# Nanobody design against phenol hydroxylase P2 protein

Target, bacterial phenol hydroxylase P2 protein: MADVSKVFLALQAVEESKAVVAAIEKDNPATVIEYDAAMVKITTPGRLTIHAQTVSDLIGREWDTQELQIILITLSGNVDEDYDHFTLFWD

Starting nanobody (VHH): QVQLQESGGGLVQAGGSLRLSCKASGITVSTYFMTWYRQAPGKERELVALINIGGITYTVDSVKGRFTISRDNVQNTVYLEMNNLKPEDTAVYYCNAIDEDTFEQYWGQGTQVTVSS

A model of the two together, with the target as the first chain:
């Protein structure tokens, strides 16, 4: 039986990820972010949502959640995804 | 030493199916983040599908509904079941494993998939 108290997201530690990480921090205040040389490890209690609009505002162009797959390494949690949001959660 | 061995690639006509295998040694696939990537000539390597330690899977939009990742803990093998193949799926497919604690990555040699029209 999995411990479902937190969701997890790992992104490549590259320039393209910075706005996404900032958007996650802005929209998910309980998020814990840990960096290492290759990746950014993001842990959030319950649920994590990436709002495409928040990312778009930060980078000054339209960003949609399909672009996440360019930097995505792995995740833990159920995925609910559309062009304007990407949500990790447990049942 | 960690080794990931991909197999199951080949030439297939559009609409066809293949199952790729990634047999691991030196690690246990149930305790690692396991991922399939692919790389077409002249393009960057891209994520295709992943399976995490809890058995949750994620598949990118371009292959969603056509590709399924799974794992067999007895055989210590991860699979990519590919259905309704299209010419744009032509690529070398790579298996990747990531240690949950150290995030060290391991890669296989790749297996070629060619989809003809």
């Amino acid at each position: 039986m999995a411990d479902v108290s937190k969701v997890f997201l790992a992104l490549q530690a590259v320039e393209e990820s910075k706005a996404v990480v900032a958007a996650i921090e802005k929209d998910n205040p309980a998020t814990v972010i840990e960096y290492d040389a290759a990746m950014v490890k993001i842990t959030t209690p319950g649920r994590l949502t990436i709002h495409a609009q928040t990312v778009s505002d930060l980078i000054g162009r339209e960003w949609d959640t399909q672009e996440l797959q360019i930097i995505l390494i792995t995740l833990s949690g159920n995925v609910d995804e559309d062009y304007d949001h990407f949500t990790l959660f447990w049942d | 030493q960690v080794q990931l061995q991909e197999s199951g690639g080949g030439l297939v006509q559009a609409g066809g199916s293949l199952r790729l295998s990634c047999k691991a040694s030196g690690i246990t696939v149930s305790t690692y983040f396991m991922t399939w990537y692919r790389q077409a000539p002249g393009k960057e390597r891209e994520l295709v599908a992943l399976i995490n330690i809890g058995g949750i899977t994620y598949t990118v939009d371009s292959v969603k509904g056509r590709f399924t990742i799974s794992r067999d803990n007895v055989q210590n093998t991860v699979y990519l079941e590919m259905n309704n193949l299209k010419p744009e799926d032509t690529a070398v497919y790579y298996c990747n494993a990531i240690d949950e604690d150290t995030f060290e990555q391991y890669w296989g040699q790749g297996t070629q998939v060619t989809v003809s029209s």

## The site

The site lay mostly on the target's strands and adjoining loops. From the nanobody's CDR2, Y58 rested among target L72, L75, V79, E81 and F86, while L50, N52 and I56 lined the stretch around target T74, L75 and W90. F33 in CDR1 met target F8 and T74, and F103 in CDR3 covered target F8, M39 and K41. Framework residues reached target Q66, Q69, L72 and E81.

Numbering runs sequentially along each chain, without an antibody scheme. All structures and binding changes here were computed, with none measured in the lab.

## CDR2 and CDR1 along the target's strands

Round 1 tried Y58Q, and predicted binding was greatly reduced. The tyrosine had laid its ring against a largely hydrophobic patch while hydrogen bonding to target E81. The glutamine variant could not be docked reliably, so loss of the ring's broad surface is only a likely explanation.

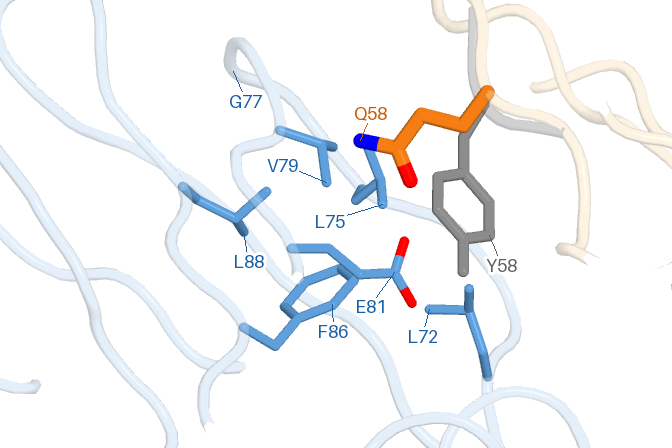
Y58Q overlaid on the earlier pose near target L72, L75, V79, E81 and F86, with the old side chain gray, the new one orange and target residues blue. Each close-up shows one of several predicted models, with close polar atoms joined by dashes; a bond that most other predictions lack is treated as absent in the text.

In round 2, F33Y made the modelled interaction weaker. Phenylalanine had sat against target F8 and T74. Tyrosine adds only a hydroxyl, which may have been awkward to accommodate, but the variant's placement was too uncertain to tell.

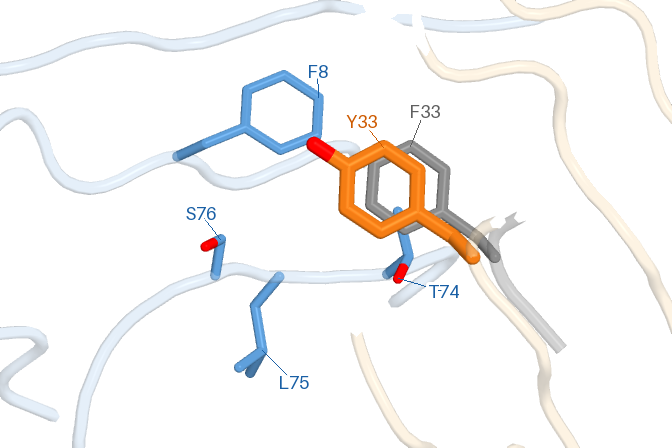
F33Y beside target F8, T74, L75 and S76.

Round 3 tested F33I, which reduced predicted binding. Again no dependable binding geometry emerged. A shorter, branched side chain may have covered target F8 and T74 less well than the ring.

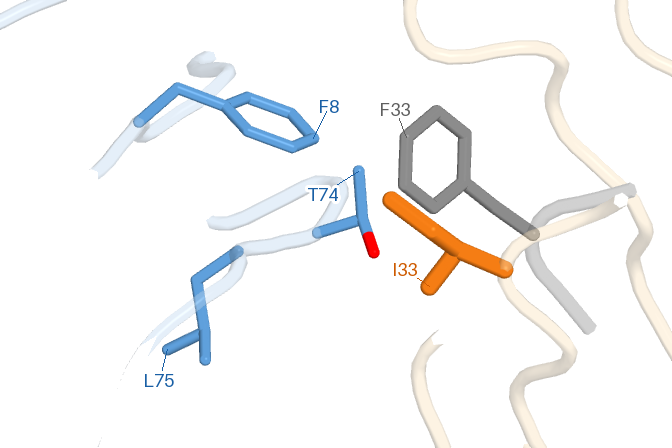
F33I near target F8, T74 and L75.

With G54Q in round 4, the modelled interaction got stronger. Glycine had made no consistent contact, whereas glutamine hydrogen bonded to target S76 and leaned against target W90, plausibly extending the interface. Elsewhere, the nanobody's L50 reached target L72 and its D61 gained hydrogen bonds to target Q69. This variant became the running best.

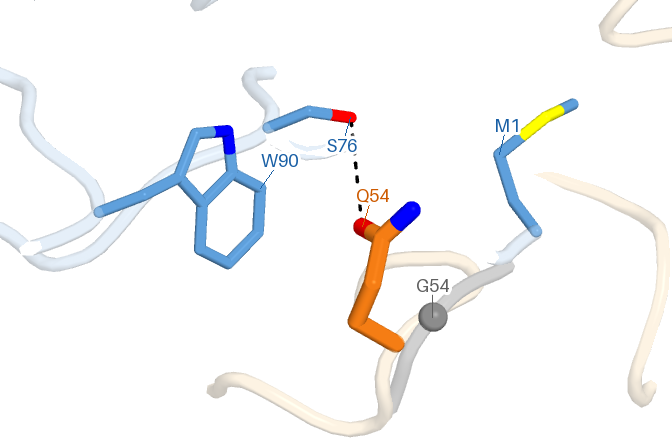
G54Q with target M1, S76 and W90.

Round 5 combined F33W and N52Q, and predicted binding improved. F33 had by then touched only target T74; tryptophan spanned target F8 and T74 and hydrogen bonded to S76 and the L75 backbone. Its ring NH offers a donor that phenylalanine and isoleucine lack, in a different place from tyrosine's hydroxyl. N52 had bonded to the target's L75 backbone, while the longer Q52 lay along target L75 and S76 and bonded to the G77 backbone.

The nanobody's Y37 also gained hydrogen bonds to the target backbone, although Q54 lost its contacts. Neither substitution was tested alone, so the credit belongs to the pair, and both were carried forward.

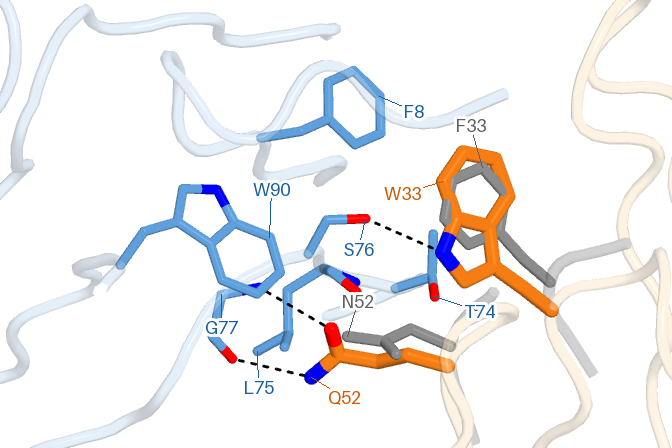
F33W and N52Q with target F8, T74, L75, S76 and G77.

L50A, in round 6, weakened the modelled interaction. Leucine had rested on target T74 and L75, and alanine fell short of both. The nanobody's W33 also lost its hydrogen bonds, suggesting that leucine both filled space and supported its neighbor.

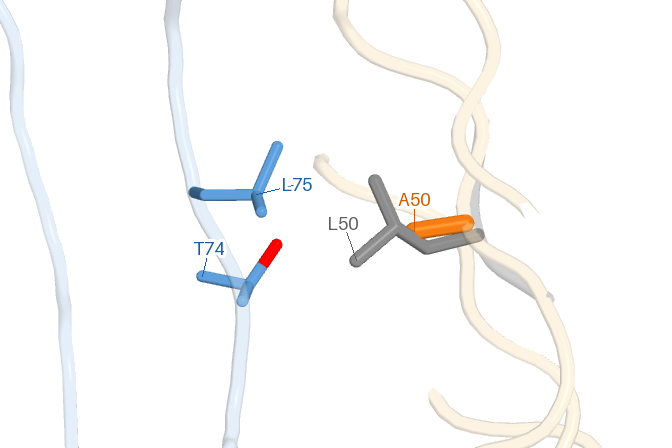
L50A beside target T74 and L75.

Round 7 paired L50M with I56T, and predicted binding was reduced. Methionine kept leucine's contacts with target T74 and L75. Threonine only grazed target G77, N78 and W90, where isoleucine had sat firmly against W90. Losing that hydrophobic contact is a plausible cause, but the two effects could not be separated.

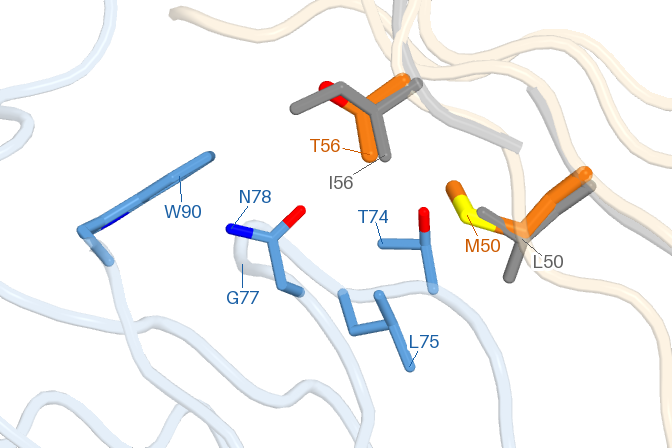
L50M and I56T near target T74, L75, G77, N78 and W90.

## CDR3 and position 58

Round 8 introduced F103D, and the modelled interaction became much weaker. The ring had covered target F8, M39 and K41, and without it the complex could not be modelled with confidence. Although aspartate can pair with lysine, a small charged group was probably a poor match for this mostly nonpolar surface.

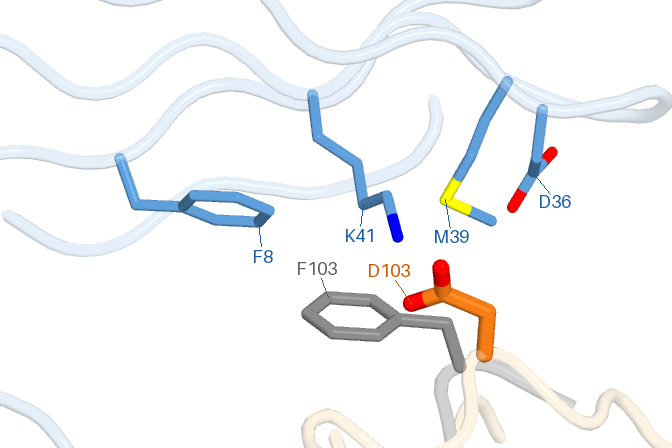
F103D overlaid on the earlier pose near target F8, D36, M39 and K41.

Y58T and D101L came together in round 9, and predicted binding fell sharply. Threonine merely brushed target L75 and V79, giving up the tyrosine's wide contact and its bond to target E81. The salt bridge from nanobody K64 to E81 went too, as did L50's contact with target T74. Position 101 stayed clear of the target with either residue. Y58T was therefore the likelier cause, in line with round 1, though it was not isolated.

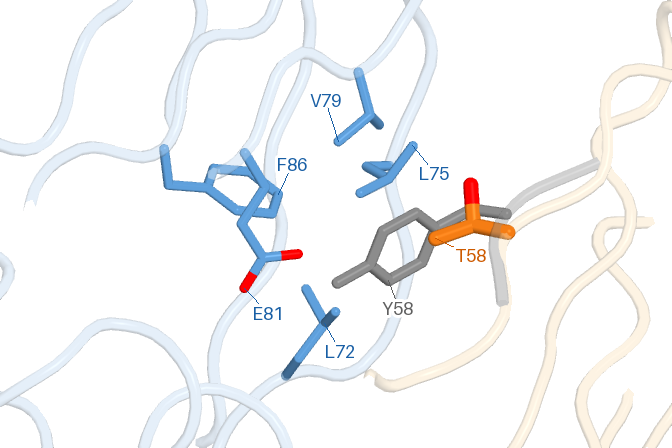
Y58T with target L72, L75, V79, E81 and F86.

In round 10, I98L left predicted binding essentially unchanged. Both isomers touched target T74, so branching seemed to matter little here. The running best kept I98.

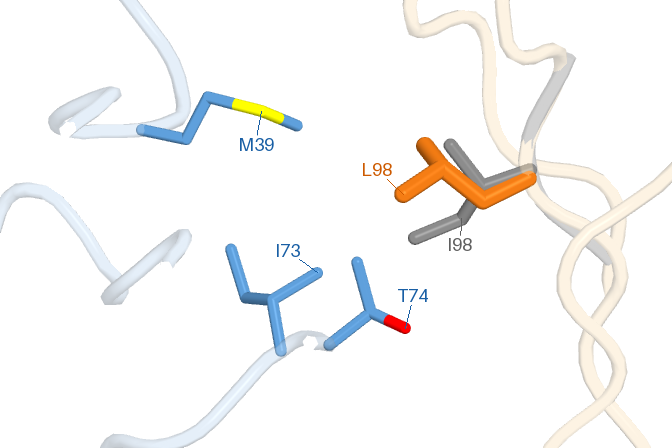
I98L near target M39, I73 and T74.

Round 11 tried Y58W, and the modelled interaction got stronger. Tryptophan retained the contacts with target L72, V79 and F86 and the hydrogen bond to E81, though it no longer rested on L75. The nanobody's Q54 returned to target W90, while its Y37 lost its bonds to the target backbone. The contacts alone did not explain the gain, but a large aromatic donor being preferred fits the tyrosine, glutamine and threonine results. Y58W joined the running best.

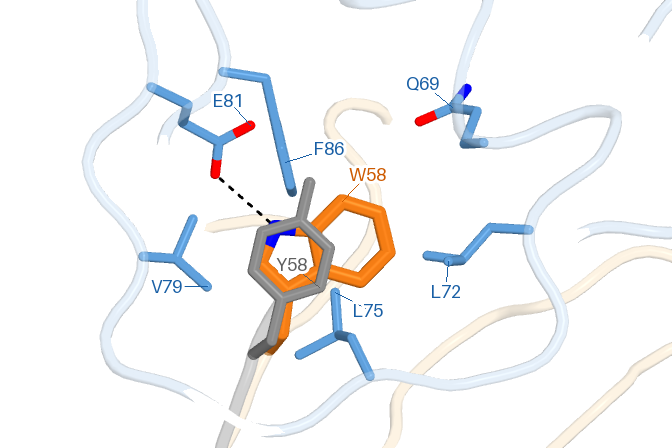
Y58W among target L72, L75, V79, E81 and F86.

## The T74 strand and the CDR3 loop

Round 12 tested L50V, which reduced predicted binding. Leucine had been in contact with target L75, while the shorter valine only skimmed target T74 and L75. The nanobody's Y37 regained its bonds to the target backbone and W58 reached target L75, evidently without compensating. As with alanine, too little reach was the likely problem.

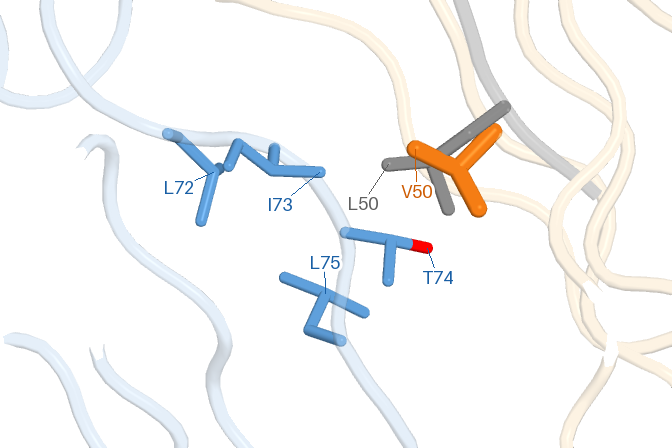
L50V with target L72, I73, T74 and L75.

T35N and Q105E, combined in round 13, made the modelled interaction weaker. T35 had lightly touched target I73, and asparagine instead hydrogen bonded to target T74. Position 105 stayed marginal, grazing target M39 before and both M39 and I73 after. The nanobody's Y37 gained a bond to the target's I73 backbone, but W33 lost its bond to target S76. That loss or the added charge may have mattered; neither substitution could be singled out.

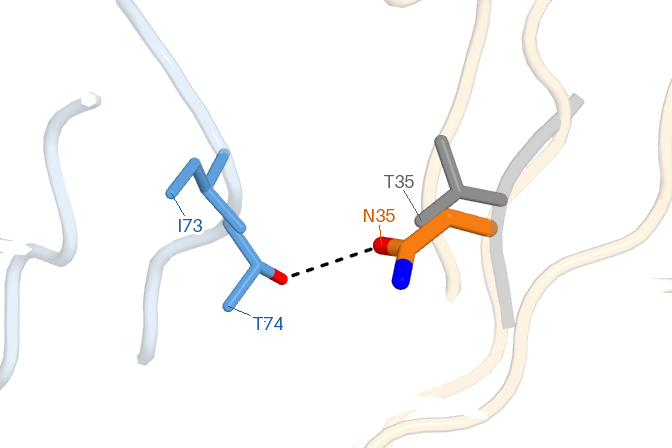
T35N beside target I73 and T74.

With F103L in round 14, predicted binding was reduced. Leucine still met target F8, M39 and K41, so the flat ring may simply have fitted them better. The hydrogen bond to target S76 also passed from the nanobody's W33 to Q54, and Y37 gained one to the target's L72 backbone.

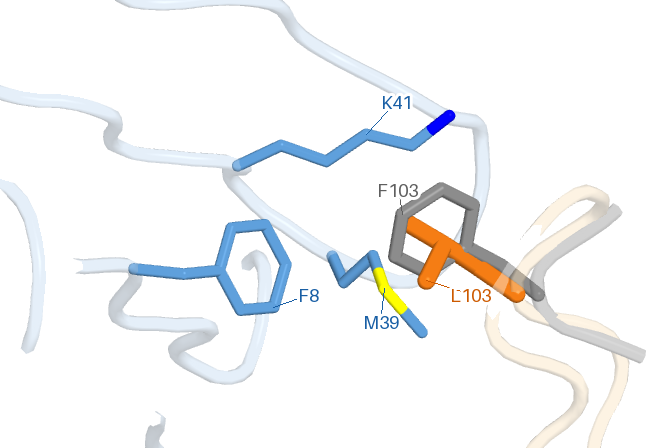
F103L against target F8, M39 and K41.

Round 15 tried T102D, and the modelled interaction stayed about the same. Neither residue engaged the target consistently, which probably explains why the added charge was tolerated. It was not carried forward.

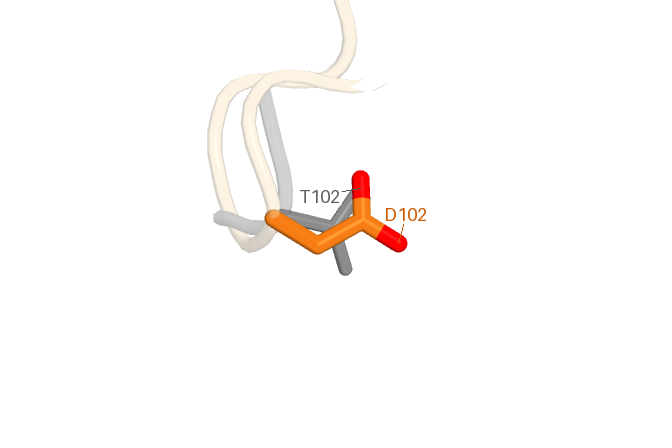
T102D, with no target residue close enough to be drawn.

E104D, in round 16, left predicted binding about level. It shortened an acidic side chain that lay away from the target before and after, and the running best kept E104.

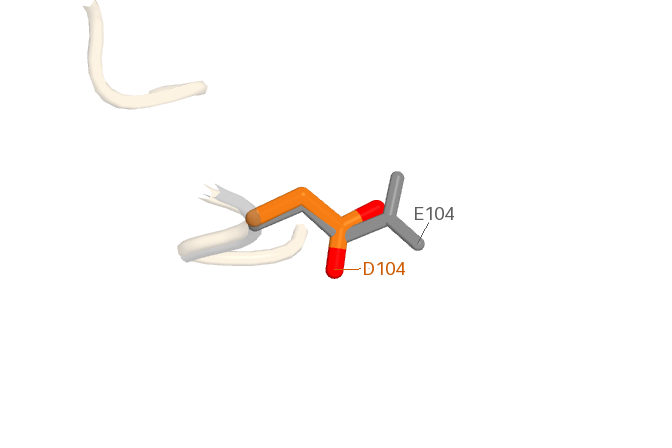
E104D, with no target residue within drawing range.

## The assembled interface

The best design overall came from round 11 and carried F33W, N52Q, G54Q and Y58W. Its interface was modelled with confidence, and predicted binding was greatly improved over the start.

Final nanobody: QVQLQESGGGLVQAGGSLRLSCKASGITVSTYWMTWYRQAPGKERELVALIQIQGITWTVDSVKGRFTISRDNVQNTVYLEMNNLKPEDTAVYYCNAIDEDTFEQYWGQGTQVTVSS

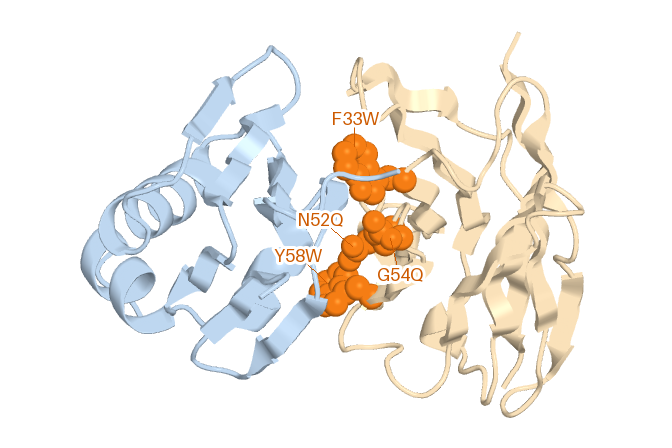
The whole final complex, with the target pale blue, the nanobody pale orange and side chains that differ from the start as orange spheres.

## What the target wants

The predictions favor aromatic side chains on two target patches. At nanobody position 58, tryptophan did best, covering target L72, V79 and F86 while donating a hydrogen bond to E81. At position 103, phenylalanine suited target F8, M39 and K41 better than leucine or aspartate.

Along target T74 to G77, they favor nonpolar contact combined with hydrogen bonding: W33 and Q52 as a pair, with leucine's reach at position 50. Q54 and I56 lay against target W90. The framework's L47, V60, D61 and K64 also contributed contacts, including the salt bridge to target E81, but were never varied.

The predictions argue against small or polar replacements for the rings at 58 and 103, shorter side chains at 50, and tyrosine or isoleucine at 33. The substitutions tried at 98, 102 and 104 made little difference to predicted binding.